A nanobody against a DUF4249 family protein

The target is a DUF4249 family protein from Flavobacteriaceae: MLKKITAMKRVLLILLAPLLMATQCEDDFVDSGFETTYLIQNDTNDDLFLLENGQFTTIVARTLVPIASDLNPDTEPIRPSQTVALTHIKLYRSQGGDFILVYQQDPINDESWDFEEPESNRFEYTLTITDTVIDGG

The starting nanobody, numbered sequentially like the target, is: QVQLQESGGGLVQAGGSLRLSCAASGNIFSLFVMGWYRQAPGKEREFVAAINRGGSTIYADSVKGRFTISRDNAKNTVYLQMNSLKPEDTAVYYCASLSRYYWGQGTQVTVSS

The predicted pose of the binder on its target:
Amino acid sequence: MLKKITAMKRVLLILLAPLLMATQCEDDFVDSGFETTYLIQNDTNDDLFLLENGQFTTIVARTLVPIASDLNPDTEPIRPSQTVALTHIKLYRSQGGDFILVYQQDPINDESWDFEEPESNRFEYTLTITDTVIDGG
Amino acid sequence: QVQLQESGGGLVQAGGSLRLSCAASGNIFSLFVMGWYRQAPGKEREFVAAINRGGSTIYADSVKGRFTISRDNAKNTVYLQMNSLKPEDTAVYYCASLSRYYWGQGTQVTVSS
């Protein structure tokens, strides 16, 4: 129960998804429990732009955004380097009308991601991006 | 903005078949597990099927062998082929990516005896 409450607080920080919880109670919903989710926590003062399939997805400053997910084989997490959902990370910053590459992982580096199991058989890997990372990099 | 739109629901006799489609918008949508859920009147919403980017699938026991989930990542579309339909399959069917974040508005499936 406490892990479930903590997971909802983290989910509520996601700006790309509308807060859909107003019409749905988790206690009335039967969960699949079969997902590993990959998220980016933008701990910078800048919006970041994730390049994938030739297009950008905005990761607003100071927000946590899910970027991909995968199915759990036999209720085990799938590491970021092992999922079919991700092959690399490329993050850009907008400056003067240009997009500037400020961070990448190619190949994916599992050690950069923090692991949590906020609910039974729901796994999360979070990549946190800070101002030090994008300015130093 | 990710948006999901289901289609293909309707009325069918028991033993019949229907194919549901879910068209998704959004540039990273193909990176997510897609799934189908259903809700019959007076019941909790329940899991039906899910499929990952690579085509690996999971099914609820109640539909295994009768329903097939598939996806076309180039079209951002997920399908649910429903065969050997029973009156118990009557429900509103919802498409979802990440069961907690994105949901469609639902499509009604009614199976008459």

None of these binders has been made or tested, and all structures and binding effects are computed predictions.

When L31F + F32W + V33T + N52H is introduced into the starting design, predicted binding is greatly weakened. The original CDR1 residues lie along target P66 to L71, with binder L31 and V33 making backbone hydrogen bonds to target S69, while N52 in CDR2 hydrogen-bonds to target D70. Larger rings may crowd this stretch, but the variant cannot be placed reliably and no single change can be blamed.

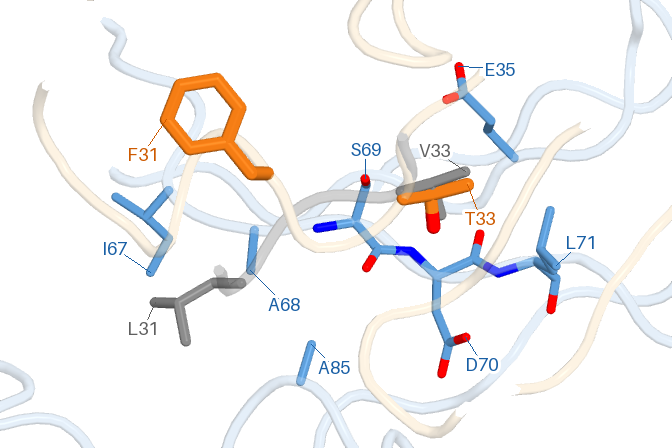
L31F and V33T overlaid on the earlier pose near target I67 to L71, with old side chains gray, new ones orange and target residues blue. Dashes in these pictures mark polar contacts in a single prediction; some don't hold up in repeat predictions, and the text doesn't count them.

Should the binder carry A50I, its affinity is expected to fall. A50 in CDR2 only grazes target L71. Isoleucine rests against that leucine, but the binder shifts and its R53 leaves target V84, suggesting that the extra bulk costs more than it gains.

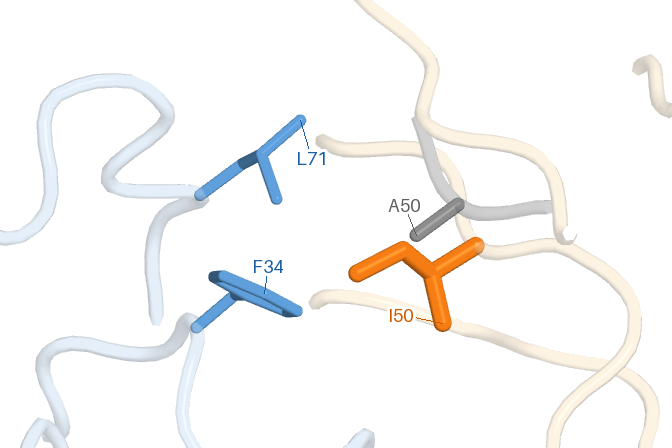
A50I beside target F34 and L71.

With I51P applied, predicted binding is reduced. Binder I51 hardly reaches target L71, and the variant has no dependable pose. Proline lacks a backbone NH and may distort the strand leading into CDR2.

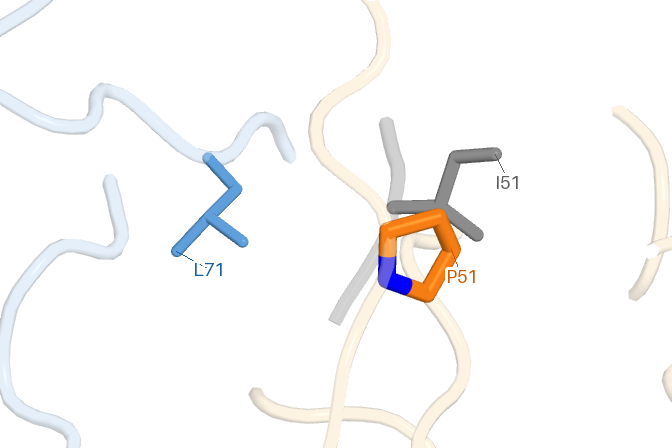
I51P near target L71.

Built from the starting design, the L31I + R53L + R100G variant is modelled as the weaker binder. Binder I31 keeps the backbone bond to target S69 but trades target E52 for I67. L53 still meets target V84 but loses the hydrogen bond to the A85 backbone, and G100 in CDR3 gives up a salt bridge to target E119. The pose moves, also breaking the bond from binder N27 to target T57. Any of these losses could contribute.

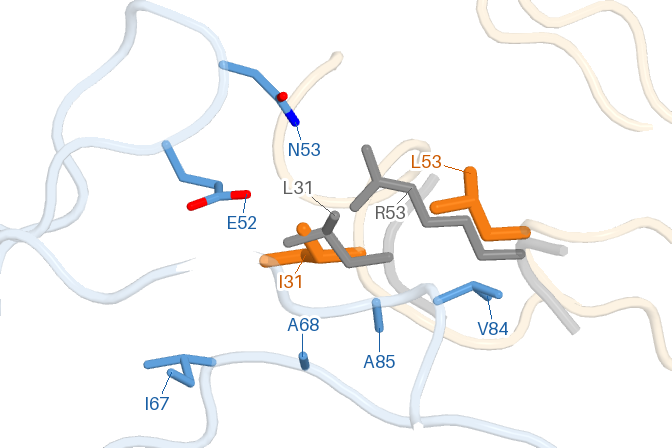
L31I and R53L with target E52, I67, A68, V84 and A85.

For I28V + L31V + V33N, computed binding worsens sharply, and no trustworthy pose emerges. Binder I28 originally lies against target T57 and I67, and L31 against target E52 and A68. Shortening both while making position 33 polar plausibly strips CDR1 of nonpolar contact.

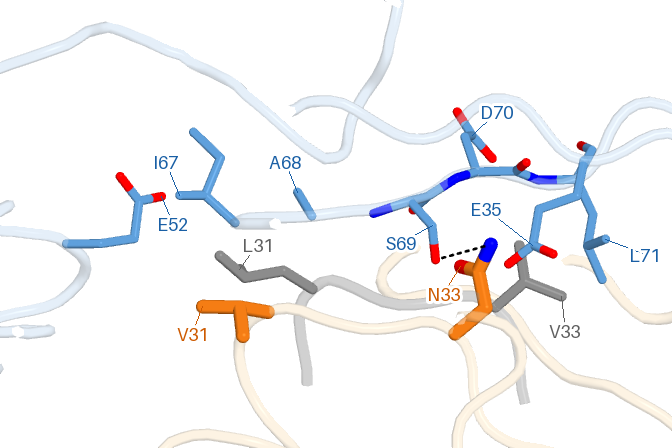
V33N and L31V near target E52 and I67 to L71.

With F32G + V33H + N52Y + R100H, predicted binding deteriorates severely relative to the starting design. Glycine removes the ring covering target P66, I67 and A68, larger residues arrive beside target D70 and L71, and the arginine paired with target E119 disappears. Without a credible pose, these effects cannot be separated.

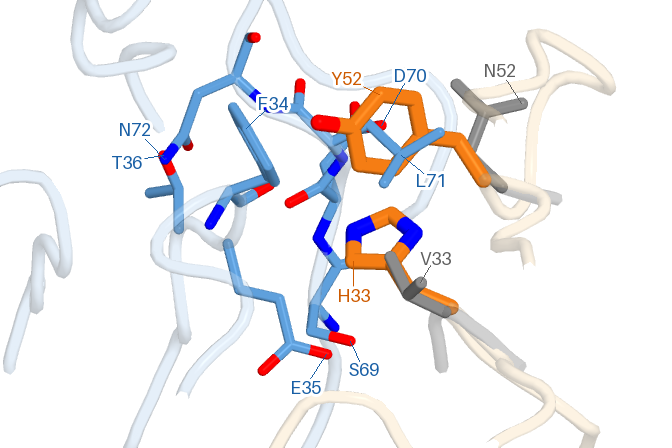
V33H and N52Y overlaid on the earlier pose near target S69 to N72.

When R53I is introduced, predicted binding is improved. The CDR2 arginine touches target V84 and hydrogen-bonds to the A85 backbone, whereas isoleucine lies against both residues. This nonpolar patch seems to suit a compact hydrophobe better than a flexible, charged chain. The earlier leucine here came with other changes that may have masked a similar benefit. The R53I variant becomes the current lead.

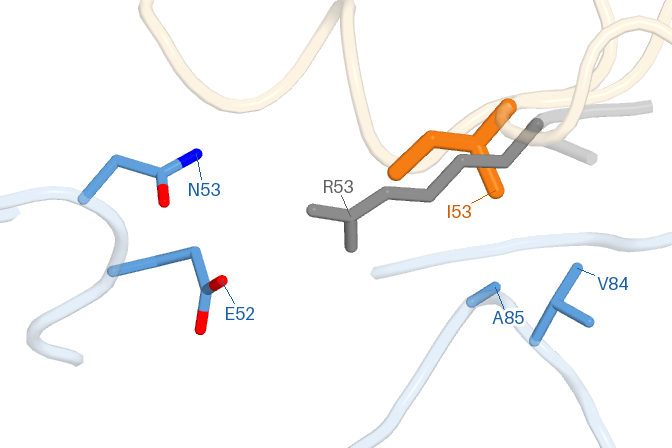
R53I beside target V84 and A85.

Should the current lead carry L98H, its affinity is predicted to drop. Both CDR3 side chains contact target E35, but the backbone hydrogen bond from position 98 to target R122 is lost. Binder S99 bonds to that arginine instead and V33 reaches target E35, while I28 leaves target T57. These exchanges do not clearly explain the decline.

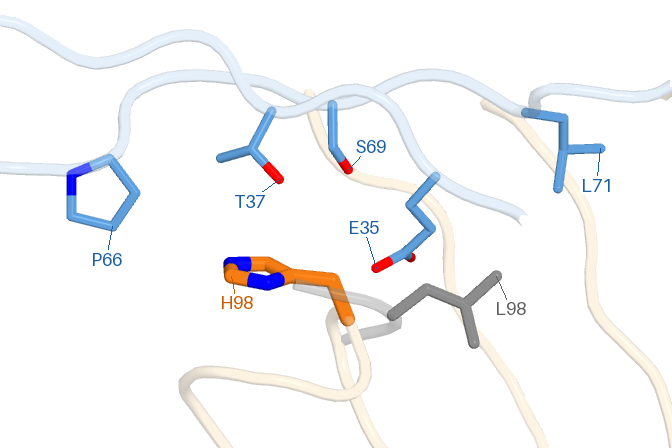
L98H with target E35, T37 and S69.

With L98G applied, predicted binding is roughly maintained. Glycine only brushes target E35 and S69, and the binder shifts as its V33 picks up E35. Neither the leucine side chain nor the bond to target R122 appears essential. The current lead is unchanged.

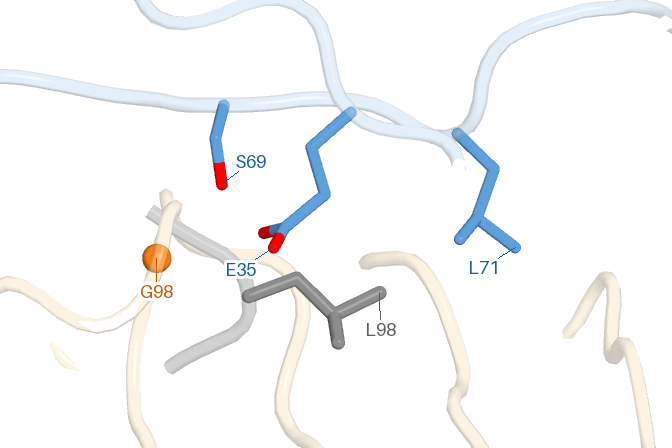
L98G near target E35, S69 and L71.

The N27S + F32L + N52I + L98V variant is modelled as a far weaker binder than the current lead, with no reliable placement. It replaces the asparagines that hydrogen-bond to target T57 and D70, and the ring over target P66 to A68. Since position 98 tolerates glycine, the other changes are likelier causes, though valine there is not tested alone.

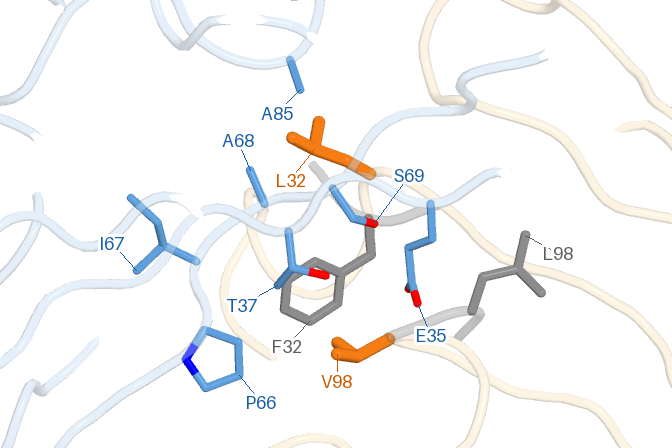
L98V and F32L overlaid on the earlier pose near target E35, T37 and P66 to S69.

For F32I alone, computed binding worsens greatly. Binder F32 spans target P66, I67 and A68, but isoleucine ends up at target A85 in a shifted pose. Binder F29 and V33 find new contacts, while I28 loses target T57 and L31 loses target E52 and A68. The phenylalanine probably holds CDR1 in register, consistent with the poor results of every variant replacing it.

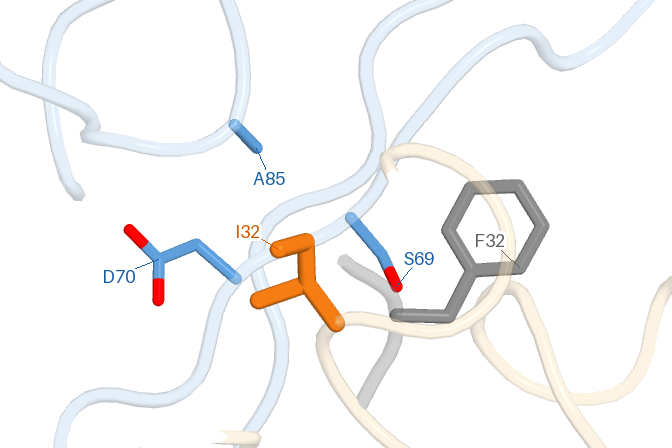
F32I near target S69, D70 and A85, with the old binder overlaid on the new pose.

With L31K + I58A + L98H + Y101R, predicted binding improves on the current lead. Binder K31 keeps the backbone bond to target S69 and adds a salt bridge to target E52 and a hydrogen bond to the A85 backbone. A58 retains target L71 but releases F34 and P73. H98 now lies against target R122 and hydrogen-bonds to it, while R101 gives up the tyrosine's contact with target P66.

In the adjusted pose, binder S99 bonds to target E35 and T37. Binder R100 loses its salt bridge to target E119 but escapes the like charge of target R122. Lysine meeting an acidic residue is an appealing explanation, although no variant isolates it, and the earlier result for L98H alone suggests that context matters. All four changes enter the current lead.

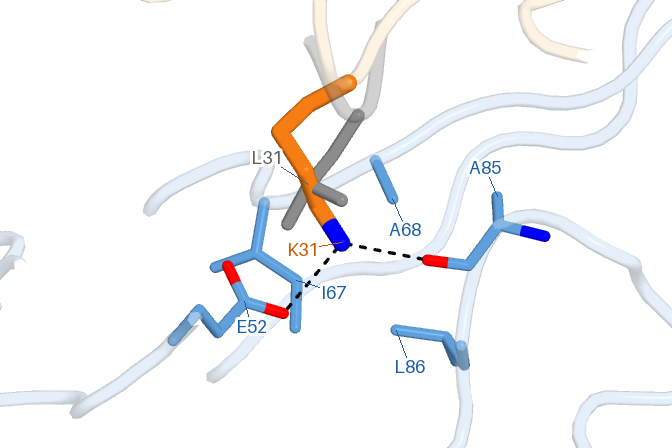
L31K with target E52, I67, A68 and A85.

When S56I + A58K + R100V is introduced, predicted binding is strengthened. In CDR2, S56 scarcely touches target L71, whereas isoleucine rests on target P73. K58 exchanges target L71 for F34 and hydrogen-bonds to the P73 backbone, using both its hydrocarbon stem and its amine. V100 settles on target P66, which the arginine only skimmed, and binder R45 regains target F29. Fuller coverage of these nonpolar rings may explain the gain, and the three changes are carried forward together.

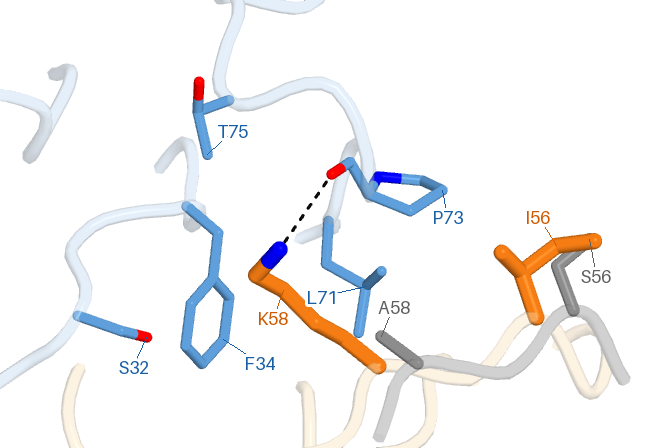
A58K and S56I with target F34, L71 and P73.

Should the current lead carry K31I + V33W + R101L, its affinity is expected to fall steeply. No convincing pose is found. Isoleucine cannot form the salt bridge to target E52, and tryptophan may overfill the valine's place among target E35, S69, D70 and L71. Binder R101 has little target contact to lose.

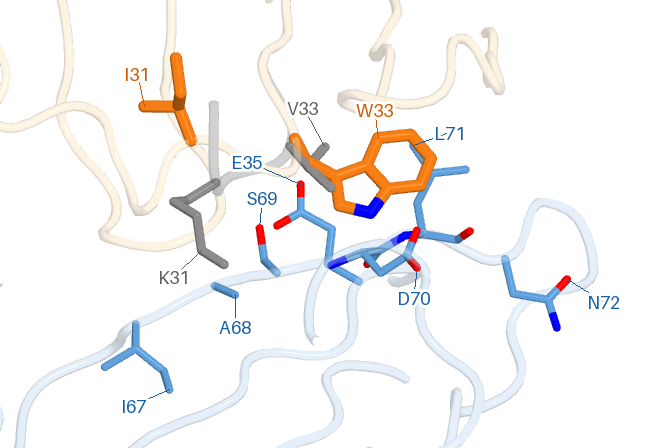
V33W and K31I overlaid on the earlier pose near target E35 and I67 to N72.

With V33F + S99N + R101S applied, predicted binding is greatly reduced. Binder F33 keeps the valine's partners, N99 bonds to target T37 and S69 instead of E35 and T37, and S101 makes no lasting contact. The binder shifts, however, so its R45 loses target F29, and its F47 and A50 lose target F34. The larger ring may lever this face away, though it is not tested alone.

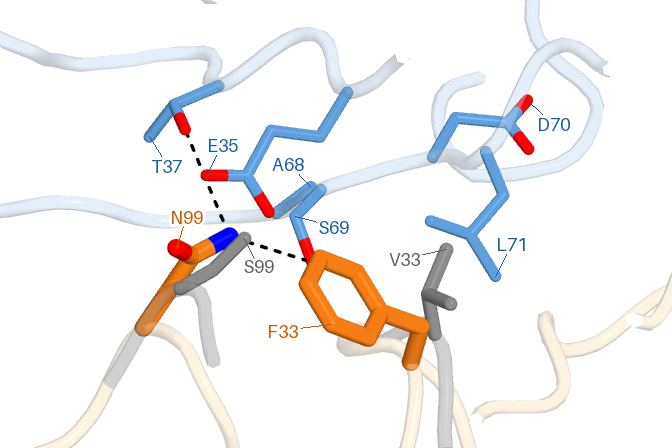
V33F and S99N with target E35, T37 and S69 to L71.

The best design overall carries L31K + R53I + S56I + I58K + L98H + R100V + Y101R. It has a confidently modelled interface and is predicted to bind far better than the starting nanobody.

Its sequence is: QVQLQESGGGLVQAGGSLRLSCAASGNIFSKFVMGWYRQAPGKEREFVAAINIGGITKYADSVKGRFTISRDNAKNTVYLQMNSLKPEDTAVYYCASHSVRYWGQGTQVTVSS

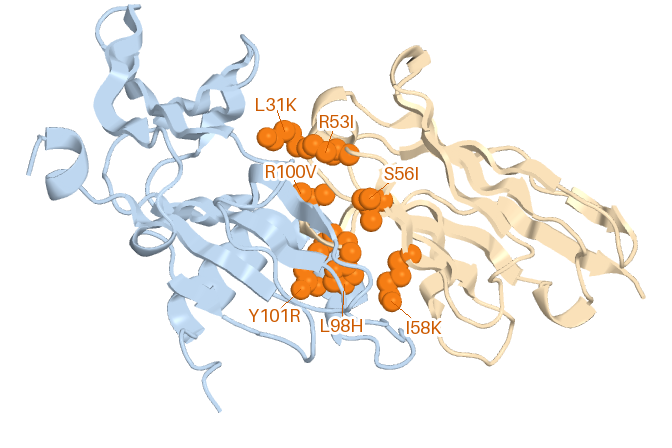
The final complex, with the target pale blue, the binder pale orange and side chains that differ from the start as orange spheres.

The predictions favor a binder whose CDR1 lies along target P66 to L71, with backbone bonds from positions 31 and 33 to target S69. The preferred side chains are lysine at 31 facing target E52, phenylalanine at 32 and a compact valine at 33. In CDR2 they favor N52 for target D70, a hydrophobe at 53 for target V84 and A85, and I56 and K58 around target P73 and F34. In CDR3, the best design sets H98 against target F29 and R122, S99 within hydrogen-bonding reach of target E35 and T37, and V100 on target P66. Its framework also contributes, with Y37, R45 and W103 on target F29 and F47 on target F34.

The predictions argue against replacing binder F32, placing a bulky residue at 50 or putting proline at 51. They also disfavor large or polar residues at 33 and replacement of N52, although that evidence comes only from combined changes.